# Nanobody mutations against transcription factor E

The target is transcription factor E from Thermoproteota, possibly a single domain of it.

Target sequence: MEQLYTFIERLYGPETREVLRILYESGQELTEEQMAEKTGLKFNVIRRALNKLMESGFVIYRKQRDPDTGRLIFYWRVNFENLRPALVARKKAVIEKLRLRLEYERDNIFYTCPTDGLRFTFDEAMEYGMICPRCGSPLEPDERQEQIVSILEEVIQKLEEEIAKEERRG

Starting nanobody, numbered sequentially along the chain: QVQLVQSGGGLVQAGGSLRLSCAASVRVSDLYIAGWYRQAPGKQRELVADIYAYDGPYYADSGKGRFTISRDNAKNTVYLQMNRLKPEDTAVYYCHALSWDDDDDGAWGQGTQVTVSS

Backbone model:
């Protein structure tokens, strides 16, 4: 559970983690109004969180018309049978984006503006005559590239290990 | 703070058609709820049709099979197509919308009269 909450918070933010947590710990369906009461979050925050969780497969709902107002009432719950598959699927999607970024970092040489922090590939820097196009400062070799690559590799490896553990649980 | 401006009402013979329009001040894709209500003289306002962002359209029994709700992103407009109109469809029709950013009951259009003569 802690791994799921940590992952959701990193991916969708702390409010979405809180919505998932209260749904999970309640052990029953909750309405948007009940979640607002339990969390203190505004309705619009809760609705956005629920939409993200539903699109990713972590929550599901049933619906009923309120006989007094005619408005639709949604009853939300955790999609328990899909939690592990959904988590694996989201981790795989994150890995794919990180691998594209890693390829980009490895395939380029970068330069930065010391004044405003803008970052350019070597080809872009050459087009600008090694001068920042925004402020005119001389561009300098980017010294953070190796660190960025190392961090990306470490995060990818960690996610792959997590997926392997989840897929071996049987 | 969503503003809604309605058009398209009027007088029509029974069996005819009308299309009601509701132009929104925000993008239609930014609406969490869009819908149509009506109020006949001496009656309470009632739901006709609505759409939630993550659910399909719903139609009250009074118009099911005859009415279609739709959205046009390019025009920022919500429509109610009403076919095979009956005298009992005579009412003031109101559009309603709630954006994803709103934390209240949403906004209402000004209302448009639909009169169906026999």
């Amino acid at each position: 559970m802690e791994q799921l909450y940590t992952f959701i918070e990193r991916l969708y933010g702390p409010e979405t983690r809180e919505v998932l947590r209260i749904l999970y710990e309640s052990g029953q369906e909750l309405t948007e109004e009940q979640m607002a009461e339990k969390t203190g979050l505004k309705f619009n925050v809760i609705r956005r969180a629920l939409n993200k969780l539903m699109e990713s497969g972590f929550v599901i709902y049933r619906k009923q018309r309120d006989p007094d107002t005619g408005r639709l009432i949604f009853y939300w719950r955790v999609n328990f049978e899909n939690l592990r598959p959904a988590l694996v699927a989201r981790k795989k999607a994150v890995i794919e984006k990180l691998r594209l970024r890693l390829e980009y970092e490895r395939d380029n040489i970068f330069y930065t503006c010391p004044t405003d922090g803008l970052r350019f590939t070597f080809d872009e820097a050459m087009e600008y005559g090694m001068i920042c196009p925004r402020c005119g400062s001389p561009l300098e070799p980017d010294e953070r590239q190796e660190q960025i690559v190392s961090i990306l590799e470490e995060v990818i490896q960690k996610l792959e290990e997590e997926i392997a553990k989840e897929e071996r649980r049987g | 703070q969503v503003q809604l401006v309605q058009s398209g009402g009027g007088l029509v013979q029974a069996g005819g058609s009308l299309r009601l329009s509701c132009a929104a001040s925000v993008r239609v894709s930014d609406l969490y709820i869009a819908g149509w209500y009506r109020q006949a003289p001496g009656k309470q306002r009632e739901l006709v049709a609505d759409i939630y962002a993550y659910d399909g359209p719903y139609y009250a029994d009074s118009g099911k099979g005859r009415f279609t709700i739709s959205r046009d992103n390019a025009k920022n407009t919500v429509y109610l197509q009403m076919n095979r109109l009956k005298p009992e469809d005579t009412a003031v029709y109101y559009c309603h919308a709630l954006s994803w950013d709103d934390d209240d009951d949403g906004a209402w259009g000004q209302g448009t009269q639909v009169t169906v003569s026999s």

All structures and binding outcomes here are computed predictions, and none comes from an experiment.

## Valine in place of Asp103

The binder's Asp103, in CDR3, touches target Lys42 and Phe43 and hydrogen-bonds to the backbone of Phe43 and Asn44. What does valine do here?

Result: The variant is predicted to bind more weakly, with no reliable placement on the target. Valine's side chain cannot accept hydrogen bonds, which probably explains the loss. The starting sequence remains the working design.

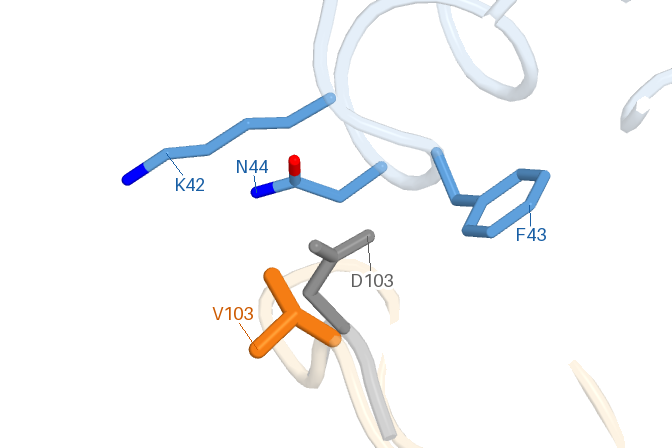
Valine (orange) in place of Asp103 (gray), with target Lys42, Phe43 and Asn44 (blue). Here and below, any dashes link polar atoms that lie close in one sampled model; the description keeps to bonds found in a majority of the models.

## Tyrosine in place of Asp50, phenylalanine in place of Leu98

In the binder, Asp50 of CDR2 forms a salt bridge with target Arg65, and Leu98 of CDR3 grazes target Arg47. How do two aromatic rings fare?

Result: The calculation disfavors the pair and finds no dependable binding position. Losing the salt bridge is a plausible cause, though either mutation could be responsible.

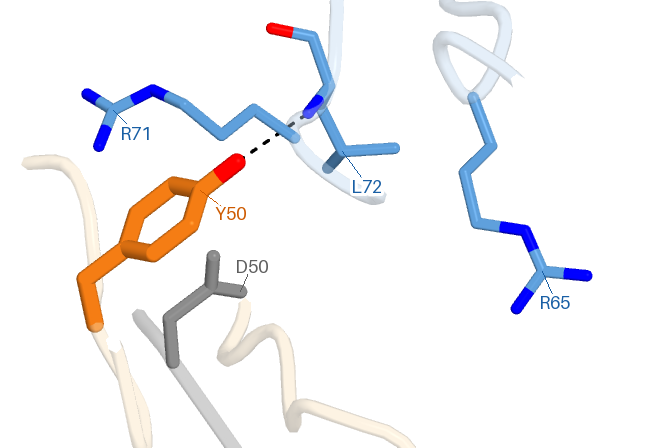
Tyrosine in place of Asp50, with target Arg65, Arg71 and Leu72.

## Glutamate in place of Asp101, histidine in place of Asp103

The binder's Asp101, in CDR3, pairs with target Arg48 and hydrogen-bonds through its backbone to Asn44. Asp103 binds the target backbone at Phe43 and Asn44. What happens when both grow larger?

Result: This is a poorer predicted binder, and its placement is uncertain. Glutamate keeps the charge while histidine drops it, so position 103 is a suspect, but the effects cannot be separated.

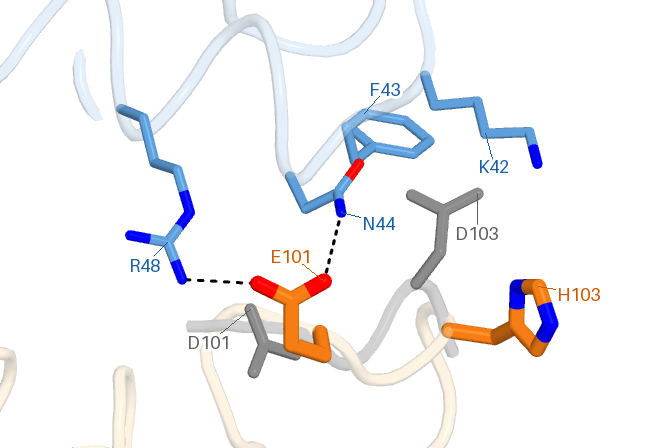
Glutamate in place of Asp101 and histidine in place of Asp103, with target Lys42, Phe43, Asn44 and Arg48.

## Leucine in place of Tyr52, glutamine in place of Leu98

The binder's Tyr52, in CDR2, rests against target Leu72 and Phe74 and hydrogen-bonds to the Leu72 backbone. Leu98 only brushes target Arg47. What follows from replacing both?

Result: The variant is predicted to bind worse, and no convincing complex emerges. Leucine lacks tyrosine's ring and hydroxyl, a likely cost, although the glutamine may contribute.

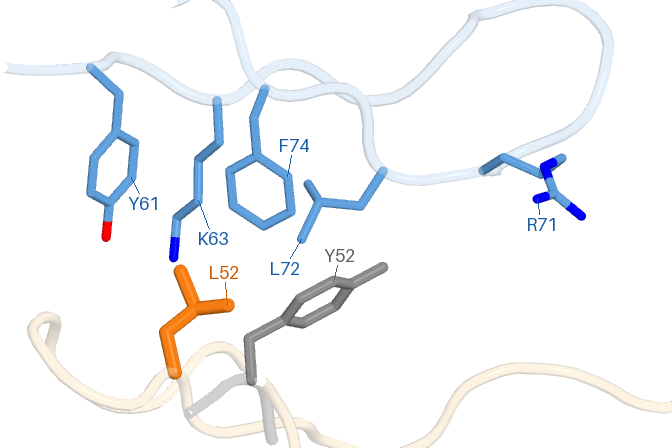
Leucine in place of Tyr52, with target Arg71, Leu72 and Phe74.

## Tryptophan in place of Tyr54, tyrosine in place of Trp100

The binder's Tyr54, in CDR2, contacts target Met54, Tyr61, Phe74 and Trp76. It hydrogen-bonds to Glu32 and, through its backbone, to Tyr61. Trp100, in CDR3, lies against target Arg47, Arg48 and Asn51. What does exchanging the ring types do?

Result: The variant is predicted to bind far more tightly and becomes the working design. Trp54 loses the Glu32 hydrogen bond but keeps the other contacts and reaches target Arg47 and Asn51. Tyr100 stays against both arginines, and backbone hydrogen bonds appear from Tyr100 and Asp102 to target Arg47 and from Asp104 to target Arg71. The larger ring may fill the hydrophobic patch better, but neither mutation can be credited alone.

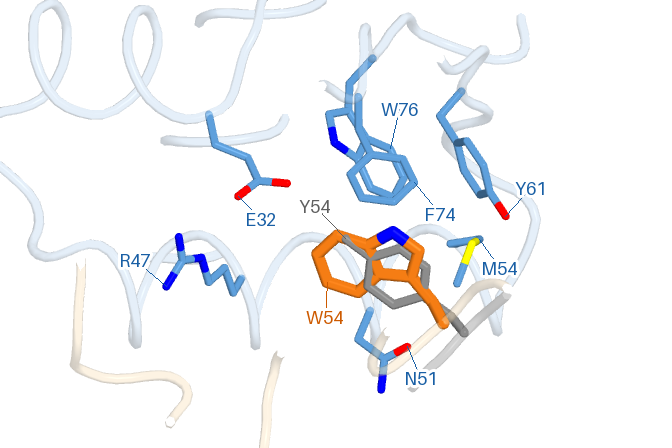
Tryptophan in place of Tyr54, with target Glu32, Arg47, Asn51, Met54, Tyr61, Phe74 and Trp76.

## Methionine in place of Tyr58

In the working design, Tyr58 of CDR2 hydrogen-bonds to target Lys63 and lies against Lys63 and Leu72. How does a flexible, nonpolar side chain compare?

Result: The mutation is expected to reduce affinity sharply, leaving no trustworthy pose. Methionine is a poor hydrogen-bond partner, which suggests that the polar link to Lys63 matters.

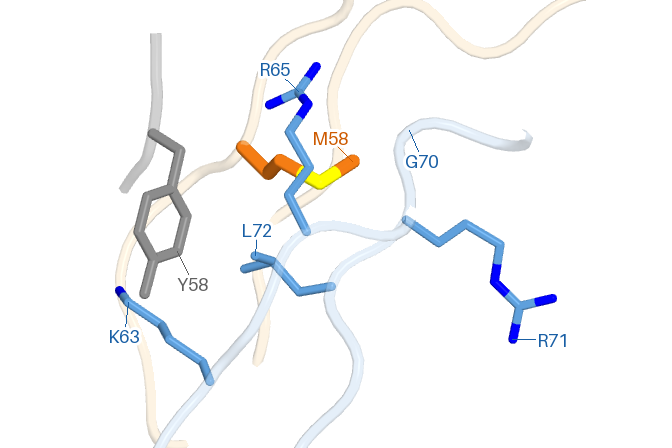
Methionine in place of Tyr58, with target Lys63, Arg65 and Leu72.

## Glutamate in place of Asp30

The binder's Asp30, in CDR1, makes no consistent contact with the target. Does a longer acid make a difference?

Result: Predicted binding is about the same, and the mutation is not kept. Glu30 reaches target Arg48 in a salt bridge, but water may compete for this pairing and leave little net gain.

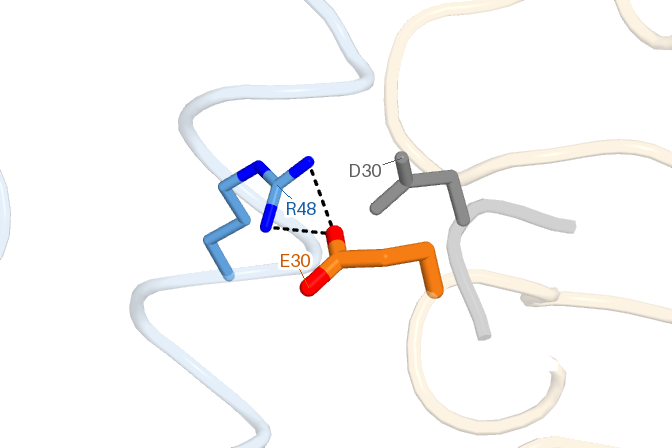
Glutamate in place of Asp30, with target Arg48.

## Asparagine in place of Tyr58

The binder's Tyr58 touches target Leu72 and Lys63 and hydrogen-bonds to the lysine. What does a small amide do here?

Result: This variant is a better predicted binder and becomes the working design. Asn58 keeps the Lys63 hydrogen bond without the ring's contacts, and the binder's Trp54 now also touches target Leu50. Together with the methionine variant, this suggests that hydrogen bonding matters more than bulk at position 58.

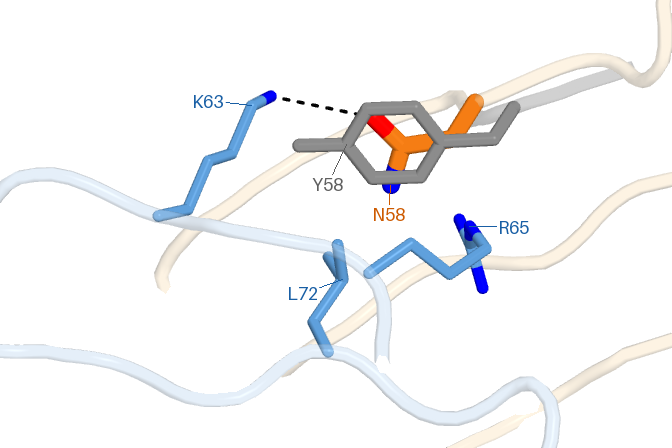
Asparagine in place of Tyr58, with target Lys63, Arg65 and Leu72.

## Phenylalanine in place of Asp55, aspartate in place of Tyr100

The binder's Asp55, in CDR2, forms a salt bridge with target Lys63, hydrogen-bonds to Tyr61 and touches Phe74. Tyr100 lies against target Arg47 and Arg48. What if an acid becomes a ring and a ring becomes an acid?

Result: The calculation strongly disfavors the variant and cannot place it reliably. Phenylalanine cannot make Asp55's polar bonds, a likely penalty, but Asp100 may share the blame.

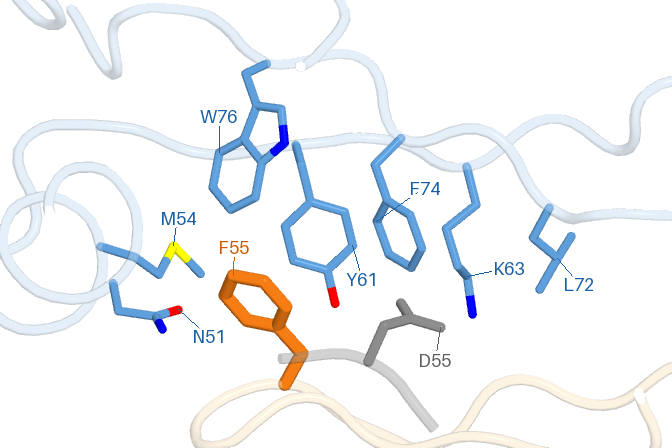
Phenylalanine in place of Asp55, with target Tyr61, Lys63 and Phe74.

## Asparagine in place of Asp101, glycine in place of Asp102

In the binder's CDR3, Asp101 forms a salt bridge with target Arg48, while Asp102 just reaches target Arg47. What is the effect of removing both charges?

Result: The variant is predicted to bind more weakly. Asn101 hydrogen-bonds to Arg48, and the Gly102 backbone to target Asn44. The binder's Tyr32 trades its hydrogen bond with target Glu32 for one with Arg47, and its Tyr37 bonds to target Arg71. The links from Asp50 to target Arg65 and from Tyr52 to target Leu72's backbone disappear. The new bonds apparently do not repay these losses.

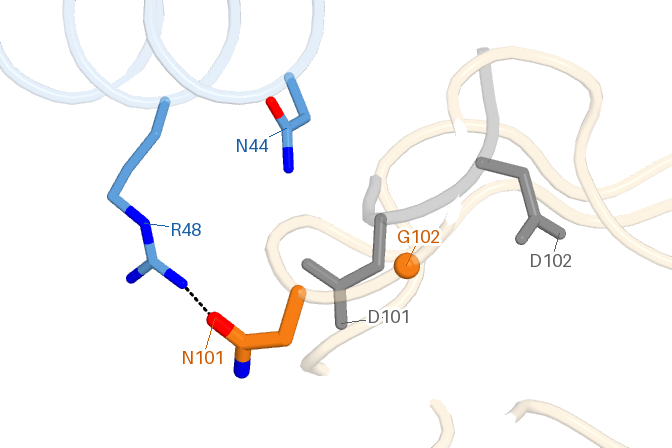
Asparagine in place of Asp101 and glycine in place of Asp102, with target Asn44 and Arg48.

## Methionine in place of Asp55

The binder's Asp55 makes polar bonds to target Lys63 and Tyr61 beside the ring of Phe74. How does methionine fare in this mixed setting?

Result: It is predicted to bind much worse, with no credible pose. Since this mutation stands alone, it shows that position 55 is sensitive, probably because the acid's bonds outweigh anything a hydrophobic chain offers.

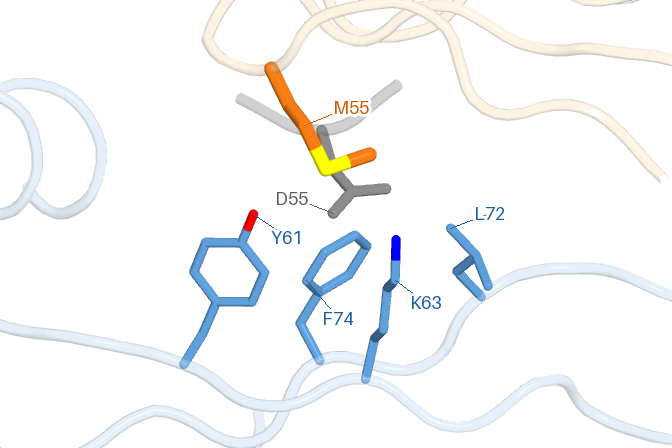
Methionine in place of Asp55, with target Tyr61, Lys63, Leu72 and Phe74.

## Valine in place of Tyr100

The binder's Tyr100 rests against Arg47 and Arg48 on a target helix. What does a small, branched side chain change?

Result: The calculation has no real preference, and tyrosine stays. Val100 touches only Arg48, so a ring here seems dispensable.

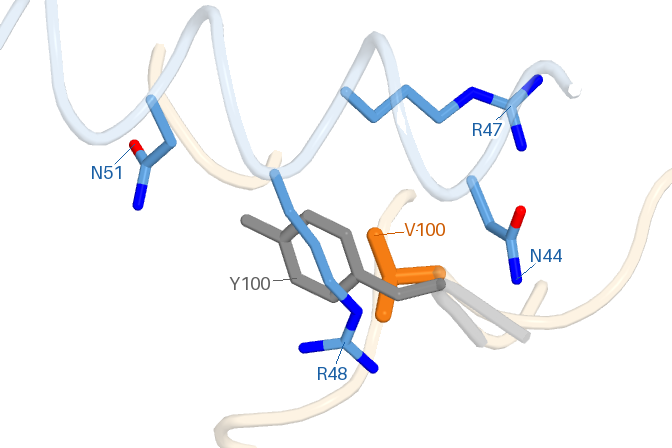
Valine in place of Tyr100, with target Asn44, Arg47, Arg48 and Asn51.

## Glutamate in place of Leu98

The binder's Leu98 makes only glancing contact with target Arg47 and Arg71. What does a negative charge do between them?

Result: Expected affinity is essentially unchanged, and leucine is retained. Glu98 forms salt bridges with both arginines, but the cost of stripping water from the charges may cancel the benefit.

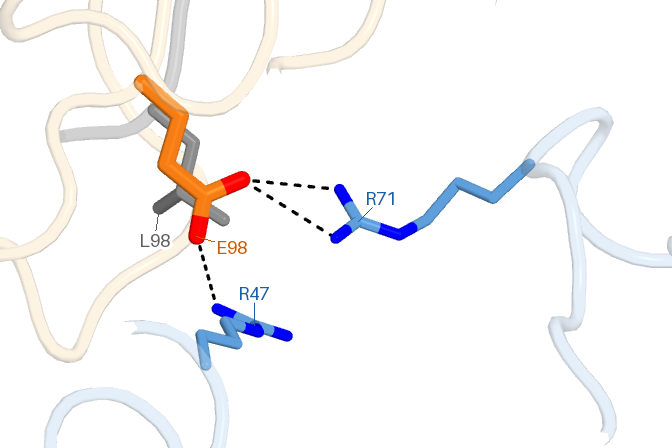
Glutamate in place of Leu98, with target Arg47 and Arg71.

## Phenylalanine in place of Tyr32, alanine in place of Asp55

The binder's Tyr32, in CDR1, hydrogen-bonds to target Glu32 and lies against Arg47. Asp55 bonds to target Tyr61 and Lys63. What happens without their polar groups?

Result: This is a far poorer predicted binder. Phe32 keeps only the Arg47 contact, and Ala55 touches only target Phe74. The binder's Asp50 loses target Arg65, and its Asn58 moves from target Lys63 to the Gly70 backbone, while framework Leu47 meets target Gly70 and Arg71. Lost polar bonds probably explain the drop, though each mutation's share is unknown.

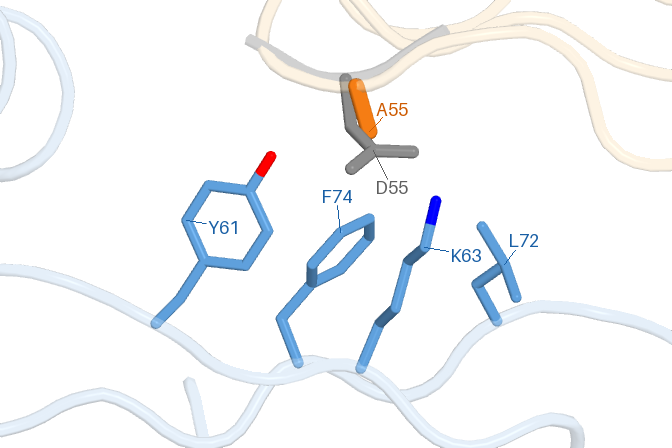
Alanine in place of Asp55, with target Tyr61, Lys63, Leu72 and Phe74.

## Glutamine in place of Tyr52

The binder's Tyr52 covers target Leu72 and Phe74 and hydrogen-bonds to the Leu72 backbone. How does a flexible amide compare?

Result: The mutation is expected to reduce affinity greatly, and the complex is no longer modelled with confidence. Glutamine is polar but ringless, and the earlier leucine was hydrophobic but unable to hydrogen-bond, so this site may need both features of tyrosine.

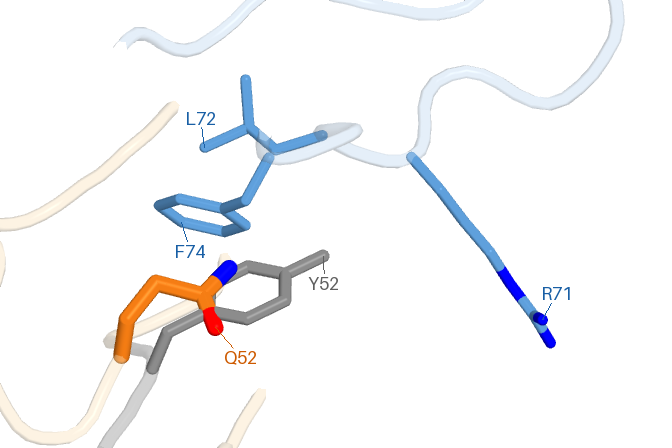
Glutamine in place of Tyr52, with target Arg71, Leu72 and Phe74.

## Tryptophan in place of Leu98, asparagine in place of Asp102

The binder's Leu98 skims target Arg47 and Arg71, and Asp102 skims Arg47. What do added bulk and one less charge do?

Result: The variant is predicted to bind worse, and the nanobody shifts on the target. Trp98 finds no lasting contact, while the Asn102 backbone bonds to target Asn44. The binder's Tyr32 again switches its hydrogen bond from target Glu32 to Arg47, Asp50 loses target Arg65, and Trp54 loses target Leu50. The resemblance to the Gly102 variant hints that Asp102 helps position the nanobody, though neither variant isolates it.

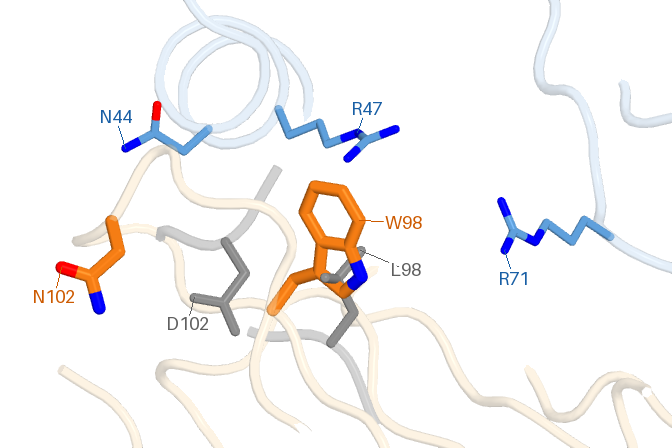
Tryptophan in place of Leu98 and asparagine in place of Asp102, with target Asn44, Arg47 and Arg71.

## The final design and what the target wants

The best design carries tryptophan in place of Tyr54, asparagine in place of Tyr58 and tyrosine in place of Trp100. It is predicted to bind far more tightly than the start, with moderate confidence in the modelled interface.

Final sequence: QVQLVQSGGGLVQAGGSLRLSCAASVRVSDLYIAGWYRQAPGKQRELVADIYAWDGPNYADSGKGRFTISRDNAKNTVYLQMNRLKPEDTAVYYCHALSYDDDDDGAWGQGTQVTVSS

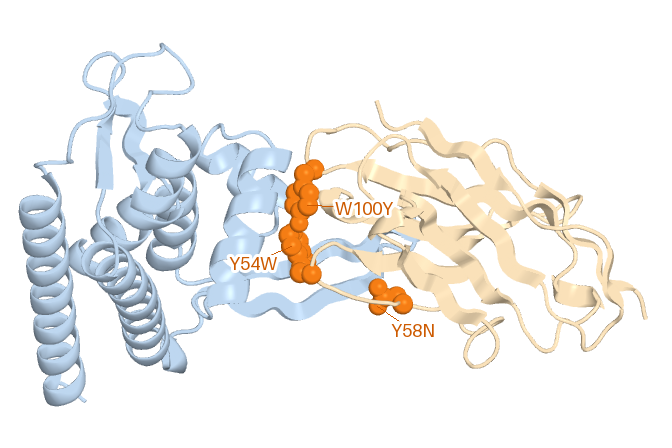
The final complex, with the target pale blue, the binder pale orange and the side chains that differ from the start as orange spheres.

The predictions favor an interface carried mainly by CDR2. The binder's Trp54, which arrived together with Tyr100, supplies a large ring for the patch formed by target Leu50, Met54, Tyr61, Phe74 and Trp76. Tyrosine at binder position 52 suits target Leu72 and Phe74. Aspartate at 55 and a small hydrogen-bonding side chain at 58 suit target Lys63.

Around this core, the favored designs keep Asp50 paired with target Arg65, Asp101 with target Arg48, and Tyr32 with target Glu32, although these binder residues were changed only alongside others. Binder position 100 accepts tyrosine or valine, and new salt bridges from 30 or 98 bring no clear predicted gain.

The calculations argue against replacing Tyr52, putting nonpolar side chains at 55 or 58, or removing the acids at 101 and 102 together. They also disfavor valine at 103 in the starting design. Variants with a ring at 98 score worse too, though always with a second mutation present.